Designing an antibody Fv against a small Chloroflexota protein

The target is a gamma-butyrobetaine hydroxylase-like N-terminal domain-containing protein from unclassified Chloroflexota, possibly a single domain of it.

Target sequence: MEPEEIEVDRPKAEIRIKWNDGHAGYTELSTLRWNCPCAACKGEMGQPGRLAFINRLNPEETRLSRLEAVGLYALKPVWEDGHETGLYTYEHLRDLCQCEECMAAKPGKFKNRRLVG

Starting Fv: VH: QVQLVQSGGGVVQPRRSLRLSCAASGFTFSNYTMHWVRQAPGKGLEWVAVIQPLGNIKYYADSVKGRFTVSRDNSKNTLYLQMNSLRAEDTSVYYCARGPEGGSGSGADYGVMGTWGQGTLVTVSS VL: QPVLTQPPSASGSPGQRVTISCSGSSSNSGVISFNWYQQLPGTAPKLLIYSDNKRHSGVPDRFSGSKSGTSASLAISGLQSEDEAVYYCAAVFKSNGDEVVFGGGTKLTVL

Backbone model:
Amino acid sequence: MEPEEIEVDRPKAEIRIKWNDGHAGYTELSTLRWNCPCAACKGEMGQPGRLAFINRLNPEETRLSRLEAVGLYALKPVWEDGHETGLYTYEHLRDLCQCEECMAAKPGKFKNRRLVG
Amino acid sequence: QVQLVQSGGGVVQPRRSLRLSCAASGFTFSNYTMHWVRQAPGKGLEWVAVIQPLGNIKYYADSVKGRFTVSRDNSKNTLYLQMNSLRAEDTSVYYCARGPEGGSGSGADYGVMGTWGQGTLVTVSS
Amino acid sequence: QPVLTQPPSASGSPGQRVTISCSGSSSNSGVISFNWYQQLPGTAPKLLIYSDNKRHSGVPDRFSGSKSGTSASLAISGLQSEDEAVYYCAAVFKSNGDEVVFGGGTKLTVL
């Protein structure tokens, strides 16, 4: 399953993806940042990362400077705060879809959504 | 040698369509971000569109969004600009330009356009 | 939308130093990088300066670039008649790093 078309909607603060299976969905930029998979943010080897110790992101941490494709398997957000170490696989991005259909299929998935501001 | 050779320009009536082509040689086309830039007669440069190496990430200037589509065929080393619903203000010389390697990923080379095509004139006239 | 403002014209005599300014709008997002292009009459633009102050291959060292905040400057020392051209600054802003913004261009006349 691969993205066919990817759009950054800065007014809505979302990335929008049309997938090759016909699904069209979106992920909020704040959700994307709160789920950054890099070692510094998420942690590794059973050790928590930075995001476990905070309850609020700064606005510039959730504003996207640009979005890059990495190989054939992932996207790399480059954030306005300079953070660019998170590689989101296409499988991970699909799991983060927040459209009504996807949220209904995964109740509670975003229960720990965090604040910005 | 790195080369971009453009084709597909001409005179068209308003509300018609035209497709520009930009044939690349002398480098691994599929590794590079590509741009379209236009210049109205006697005016300055206006950025139009960018497409990343895989072709699935694209951005457009507001002036052309919804009307123009950038695409690439990496098997043919060719960049395209499909221009629909043309208006008189779209009259310009259109340049293709090679951006940085990768999806603009190194930061130091953001937005750099090191190699340009020769330009293709599009005239929209009734 | 970010805007880059350049003076519409500049002039100098052979051997002199000329500076062309490029000012960003009052946007608070900052500029990732400035690039400068030279366009001779009837030709495609050519890259002169990238990453604020780095010369492209083959560009003489009498061309130099600098950045201060959201502004940039192109300096041409030892001015020669062949430098008569239109000079464009371009910038990539942090608020939208995938788009390129061009200045309006500065027509340099060598007297």

Numbering runs sequentially along each chain. Binder residues are labelled VH or VL, and the rest are the target's. All structures and binding effects here are model predictions, not experimental findings.

The site is mostly strands. CDR-H2 lies against I6, V8, L67 to A69 and the loop residue L72. CDR-H3 meets R66, while CDR-L3 reaches R10, S65 and R66. Each step mutates the best design so far, called the reference, and is judged against it.

Q: VH S106 grazes R66, VH G107 has no steady contact, and VL D98 salt-bridges R10 and rests on R66. Does VH S106N/G107N with VL D98L improve binding?

A: No, a large predicted regression, with no reliable pose. Removing an acid between two arginines may hurt, though the mutations cannot be separated.

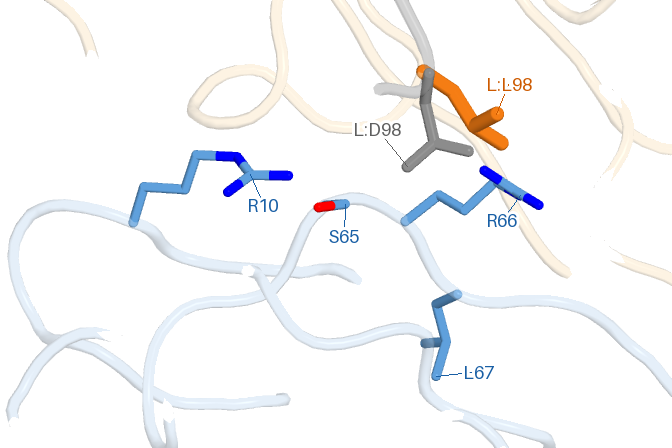
VL D98L near R10 and R66, with the old side chain gray, the new one orange and target residues blue. These views use one predicted model apiece and draw its polar contacts as dashes; the text goes by what most predictions agree on, which may be fewer bonds.

Q: VH L54 sits against A69 and L72. Is binding up, down or flat after VH L54I?

A: Flat, as modelled, so the reference stays. Isoleucine touches only L72, but its similar size and greasiness probably make it a fair substitute.

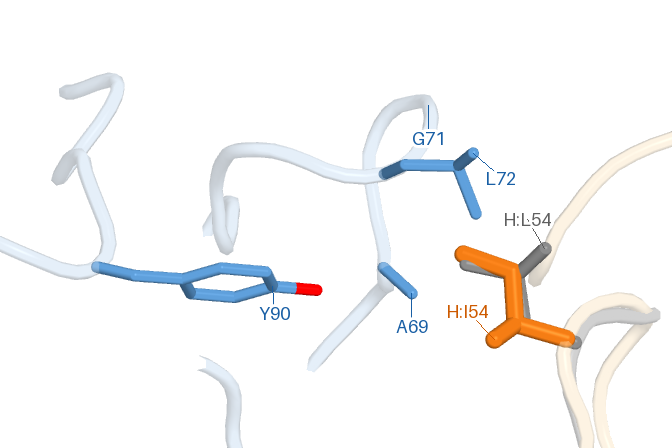
VH L54I beside A69 and L72.

Q: VH L54 touches A69 and L72, VH G102 has no stable partner, and VL G97 shares a backbone hydrogen bond with S65. Is VH L54I/G102P with VL G97L likely to strengthen binding?

A: Yes, the predicted gain is large, and this becomes the reference. VH I54 touches A69 and L72, while VH P102 makes no steady contact. VL L97 keeps the backbone bond and adds packing against S65 and R66. The VL D98 salt bridge moves from R10 to R66, and hydrogen bonds from VH Y110 to R66 and VL N96 to R10 disappear. Since VH L54I alone is neutral, the new packing or a proline-stiffened loop may be responsible.

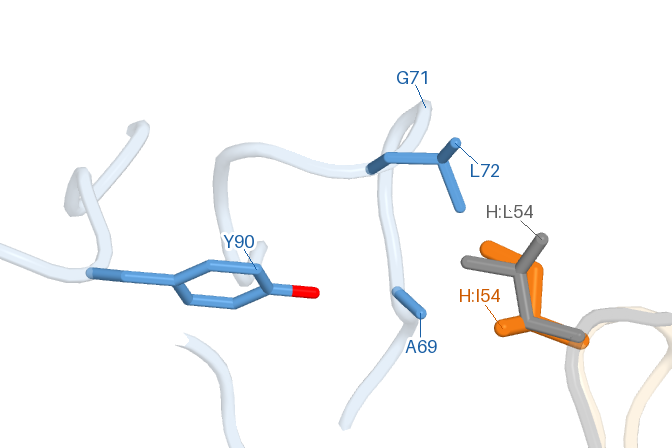
VH L54I with A69, L72 and Y90.

Q: VH Q52 hydrogen-bonds to the L67 backbone. Does VH Q52E make the Fv bind better?

A: No, predicted binding is much worse. Glutamate gains a salt bridge to R66 but loses the backbone bond, while VH I54 leaves A69 and VH I57 leaves L67. An amide can donate a hydrogen bond where a carboxylate cannot, which may help seat the loop.

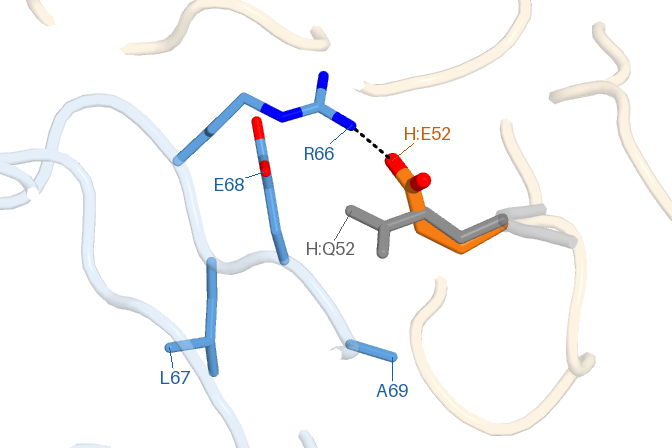
VH Q52E beside R66 and L67.

Q: VH G55 makes no lasting contact. Is VH G55L enhancing, neutral or detrimental for affinity?

A: Enhancing, in the prediction, and it joins the reference. Leucine nestles among P3, I6, A69 and Y90, apparently filling a hydrophobic patch that glycine leaves bare. VH N56 gains a bond to the E4 backbone, and both it and VH K58 reach E5, although VH I54 loses L72.

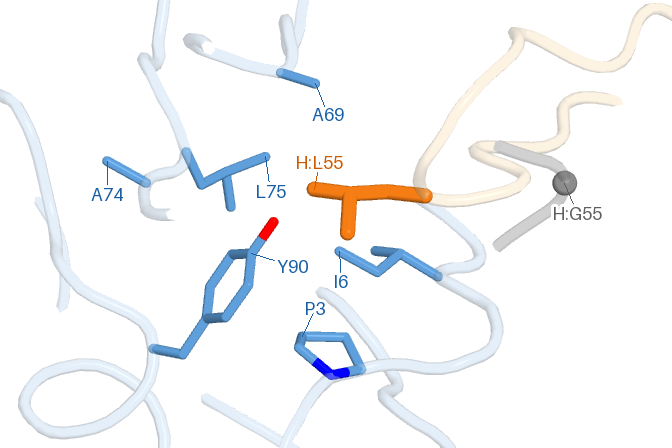
VH G55L among P3, I6, A69 and Y90, with the old binder laid onto the new pose.

Q: VH I54 touches A69, VH I57 covers I6, L67 and E68, and VH Y110 leans on R66 and hydrogen-bonds to E68. Is VH I54T/I57R/Y110R an improvement?

A: No, a severe predicted regression, without a dependable pose. Putting charge on a hydrophobic surface and another arginine beside R66 could both be costly.

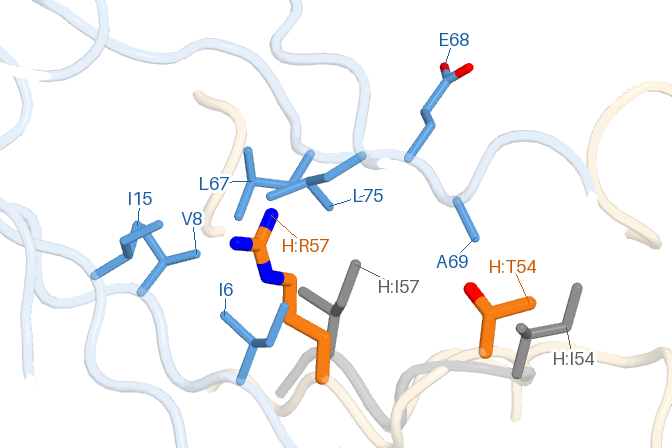
VH I54T/I57R near I6, L67 and A69, laid onto the earlier pose.

Q: VH I54 touches A69, the VL K94 backbone bonds to S65, and VL D98 salt-bridges R66. Up, down or flat after VH I54V with VL K94T/D98E?

A: Sharply down, as computed. All three keep their contacts. VH I57 loses E68, while VH Y59 gains a bond to the L67 backbone and VL E99 a salt bridge to R10. These contacts do not explain the drop.

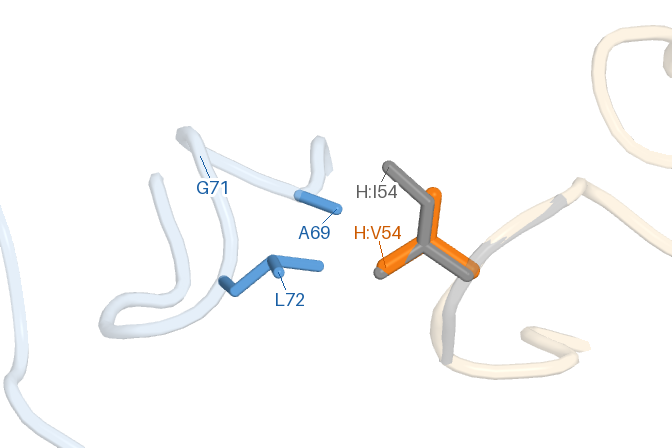
VH I54V beside A69 and L72.

Q: VH L55 contacts P3, I6, A69 and Y90. Is VH L55W likely to strengthen binding?

A: No, it is predicted to weaken it. Tryptophan adds E2 and L72 but gives up I6, suggesting it is too bulky to sit as leucine does.

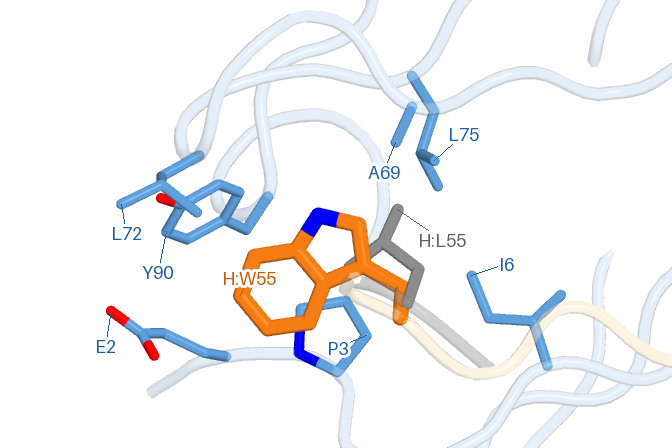
VH L55W among E2, P3, I6, L72 and Y90.

Q: Starting from the same leucine contacts, does VH L55F bind better?

A: No, modelled binding is worse. Phenylalanine trades I6 for L72 and L75, VH N56 loses its backbone bond to I6, and VH I57 loses E68. The ring may push the loop off the strand.

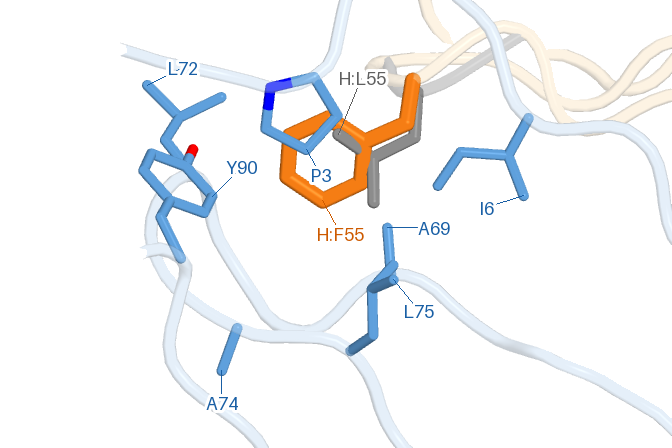
VH L55F among I6, L72, L75 and Y90.

Q: VL K94 bonds to S65 through its backbone. Is VL K94H enhancing, neutral or detrimental?

A: Detrimental to predicted affinity. Histidine keeps that bond and adds contact with E80, so the cause is unclear.

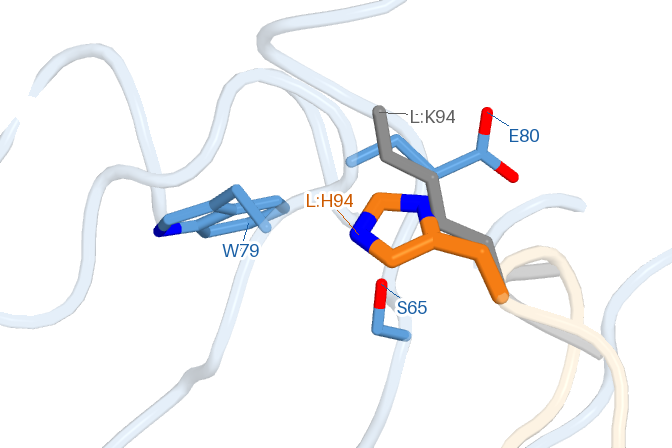
VL K94H near S65 and E80.

Q: VH L55 fills its patch, VH N56 touches E5 and bonds to the E4 and I6 backbones, and VH Y59 covers V8 and R10. Does VH L55F/N56Q/Y59F improve binding?

A: No, a large computed regression. Both phenylalanines keep the old contacts, but VH Q56 only brushes E4 and I6. VH I57 and VH K58 lose packing, though VH T33 gains a bond to R66. Loosened strand pairing is a plausible cause.

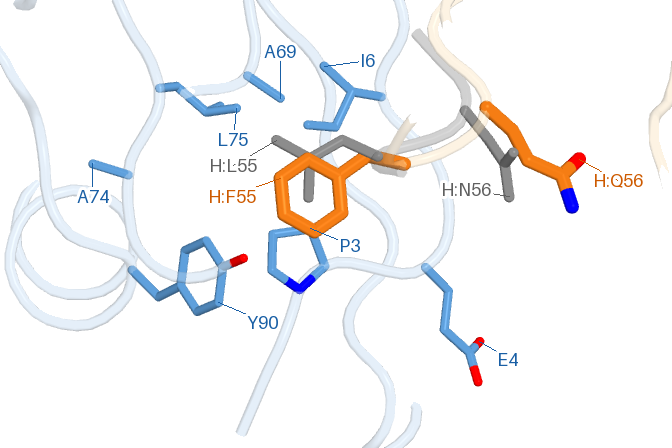
VH L55F/N56Q near E4, I6 and Y90.

Q: The VL S95 backbone bonds to R10. Up, down or flat after VL S95D?

A: Down, in the model. The bond survives, while VH Y60 loses contact with E7. Repulsion from nearby E80 is possible, but the contacts settle little.

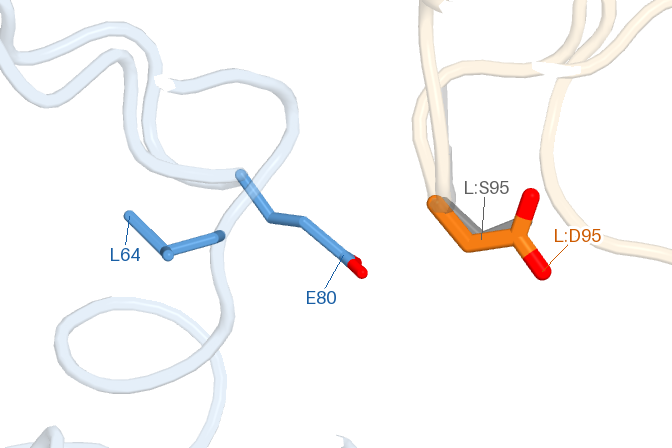
VL S95D near L64 and E80.

Q: VL S95 bonds to R10, and VL D98 pairs with R66. Is VL S95A/D98S likely to strengthen binding?

A: No, weaker binding is expected. Both new residues merely skim the target, and VH Y59 leaves R10. A new bond from VH Y110 to R66 apparently cannot make up for the lost contacts, including the salt bridge.

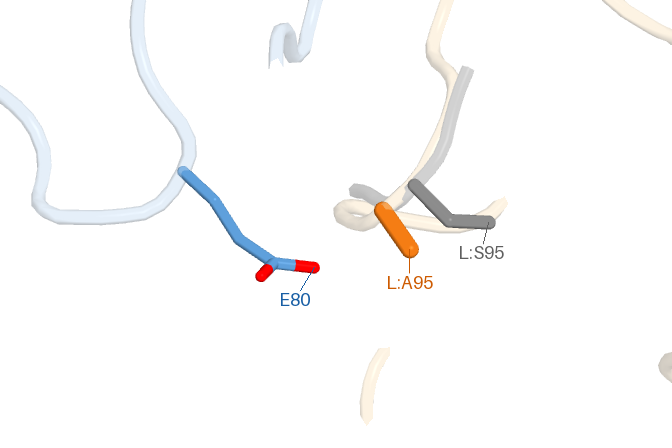
VL S95A beside E80.

Q: VH I57 covers I6, L67 and E68, and VH Y110 meets R66 and E68. Does VH I57P/Y110I bind better?

A: No, it is predicted to bind far worse, and no convincing pose emerges. Proline may distort the paired strand, and isoleucine lacks tyrosine's hydroxyl for E68.

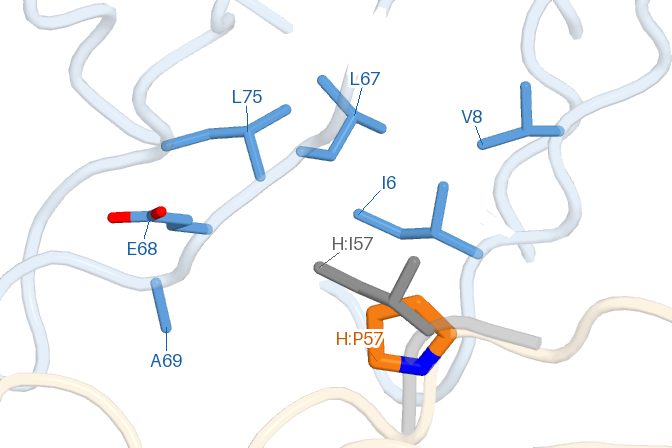
VH I57P near I6, L67 and E68, laid onto the earlier pose.

Q: VH L55 occupies the hydrophobic patch, VL L97 pairs with the S65 backbone, and VL D98 salt-bridges R66. Is VH L55R with VL L97P/D98G enhancing, neutral or detrimental?

A: Strongly detrimental in the prediction, with the pose uncertain. Each could contribute: arginine brings charge to a greasy patch, proline has no backbone NH, and glycine removes the acid.

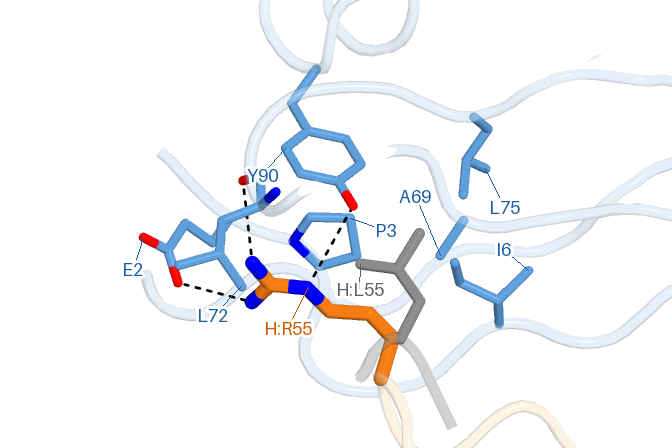
VH L55R among P3, I6, A69 and Y90.

Q: VH I57 lies on I6, L67 and E68, and VL K94 bonds to S65. Is VH I57L with VL K94E an improvement?

A: No, a steep predicted regression, with no trustworthy pose. Isoleucine's strand-friendly branching may matter, or glutamate may repel E80.

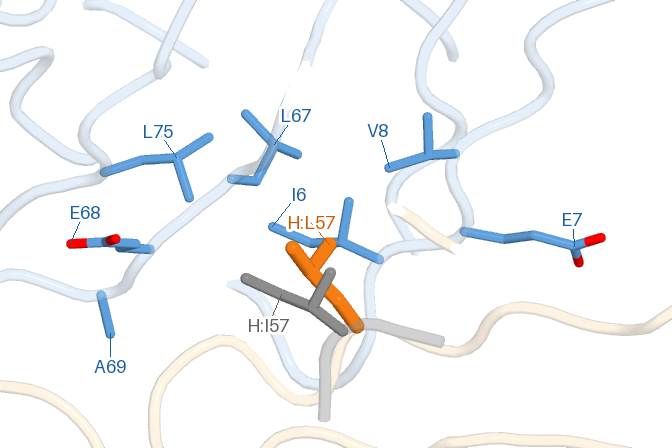
VH I57L near I6, L67 and E68, laid onto the earlier pose.

Q: Neither VH G103 nor VH M113 touches the target consistently. Up, down or flat after VH G103Y/M113L?

A: Up, as predicted, and both join the reference. VH Y103 lies against E68 and A69, while VH L113 has no steady contact. The added packing is a plausible reason, but neither mutation is tested alone.

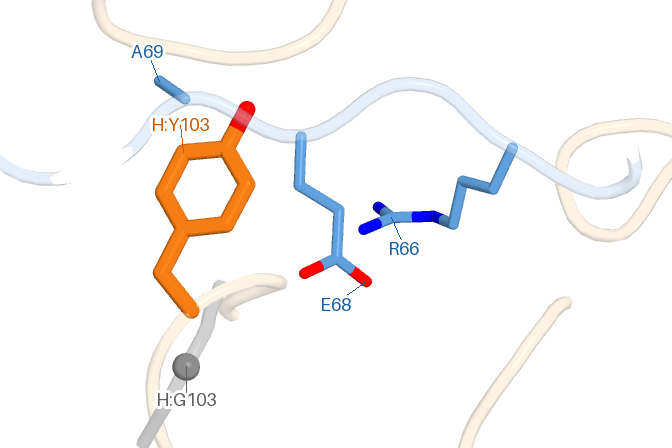
VH G103Y beside R66, E68 and A69.

The best design carries VH L54I/G55L/G102P/G103Y/M113L and VL G97L. It has a confidently modelled interface and is predicted to bind far better than the start.

Final Fv: VH: QVQLVQSGGGVVQPRRSLRLSCAASGFTFSNYTMHWVRQAPGKGLEWVAVIQPILNIKYYADSVKGRFTVSRDNSKNTLYLQMNSLRAEDTSVYYCARGPEPYSGSGADYGVLGTWGQGTLVTVSS VL: QPVLTQPPSASGSPGQRVTISCSGSSSNSGVISFNWYQQLPGTAPKLLIYSDNKRHSGVPDRFSGSKSGTSASLAISGLQSEDEAVYYCAAVFKSNLDEVVFGGGTKLTVL

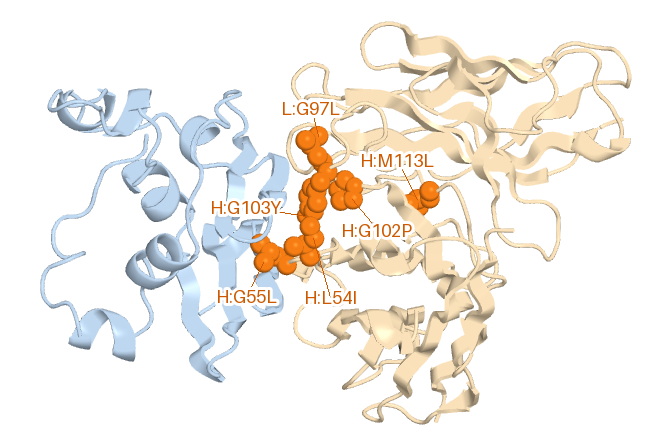
The final complex, with the target pale blue, the binder pale orange and mutated side chains as orange spheres.

The predictions favor a CDR-H2 that pairs with the target's strand, through backbone bonds from VH N56 and VH K58 to I6 and V8. Around it they prefer glutamine at VH 52 for the L67 backbone, leucine at VH 55 for the P3, I6, A69 and Y90 patch, and isoleucine at VH 57. VH 54 accepts leucine or isoleucine. Combined mutations also support leucine at VL 97 over S65 and R66, aspartate at VL 98 and tyrosine at VH 110 beside R66, and tyrosine at VH 103 over E68 and A69.

They disfavor aromatic bulk at VH 55, acids at VH 52 or VL 95, and histidine in place of VL K94. Every variant that replaces VH I57, VH Y110 or VL D98 also fares worse, though always alongside other mutations.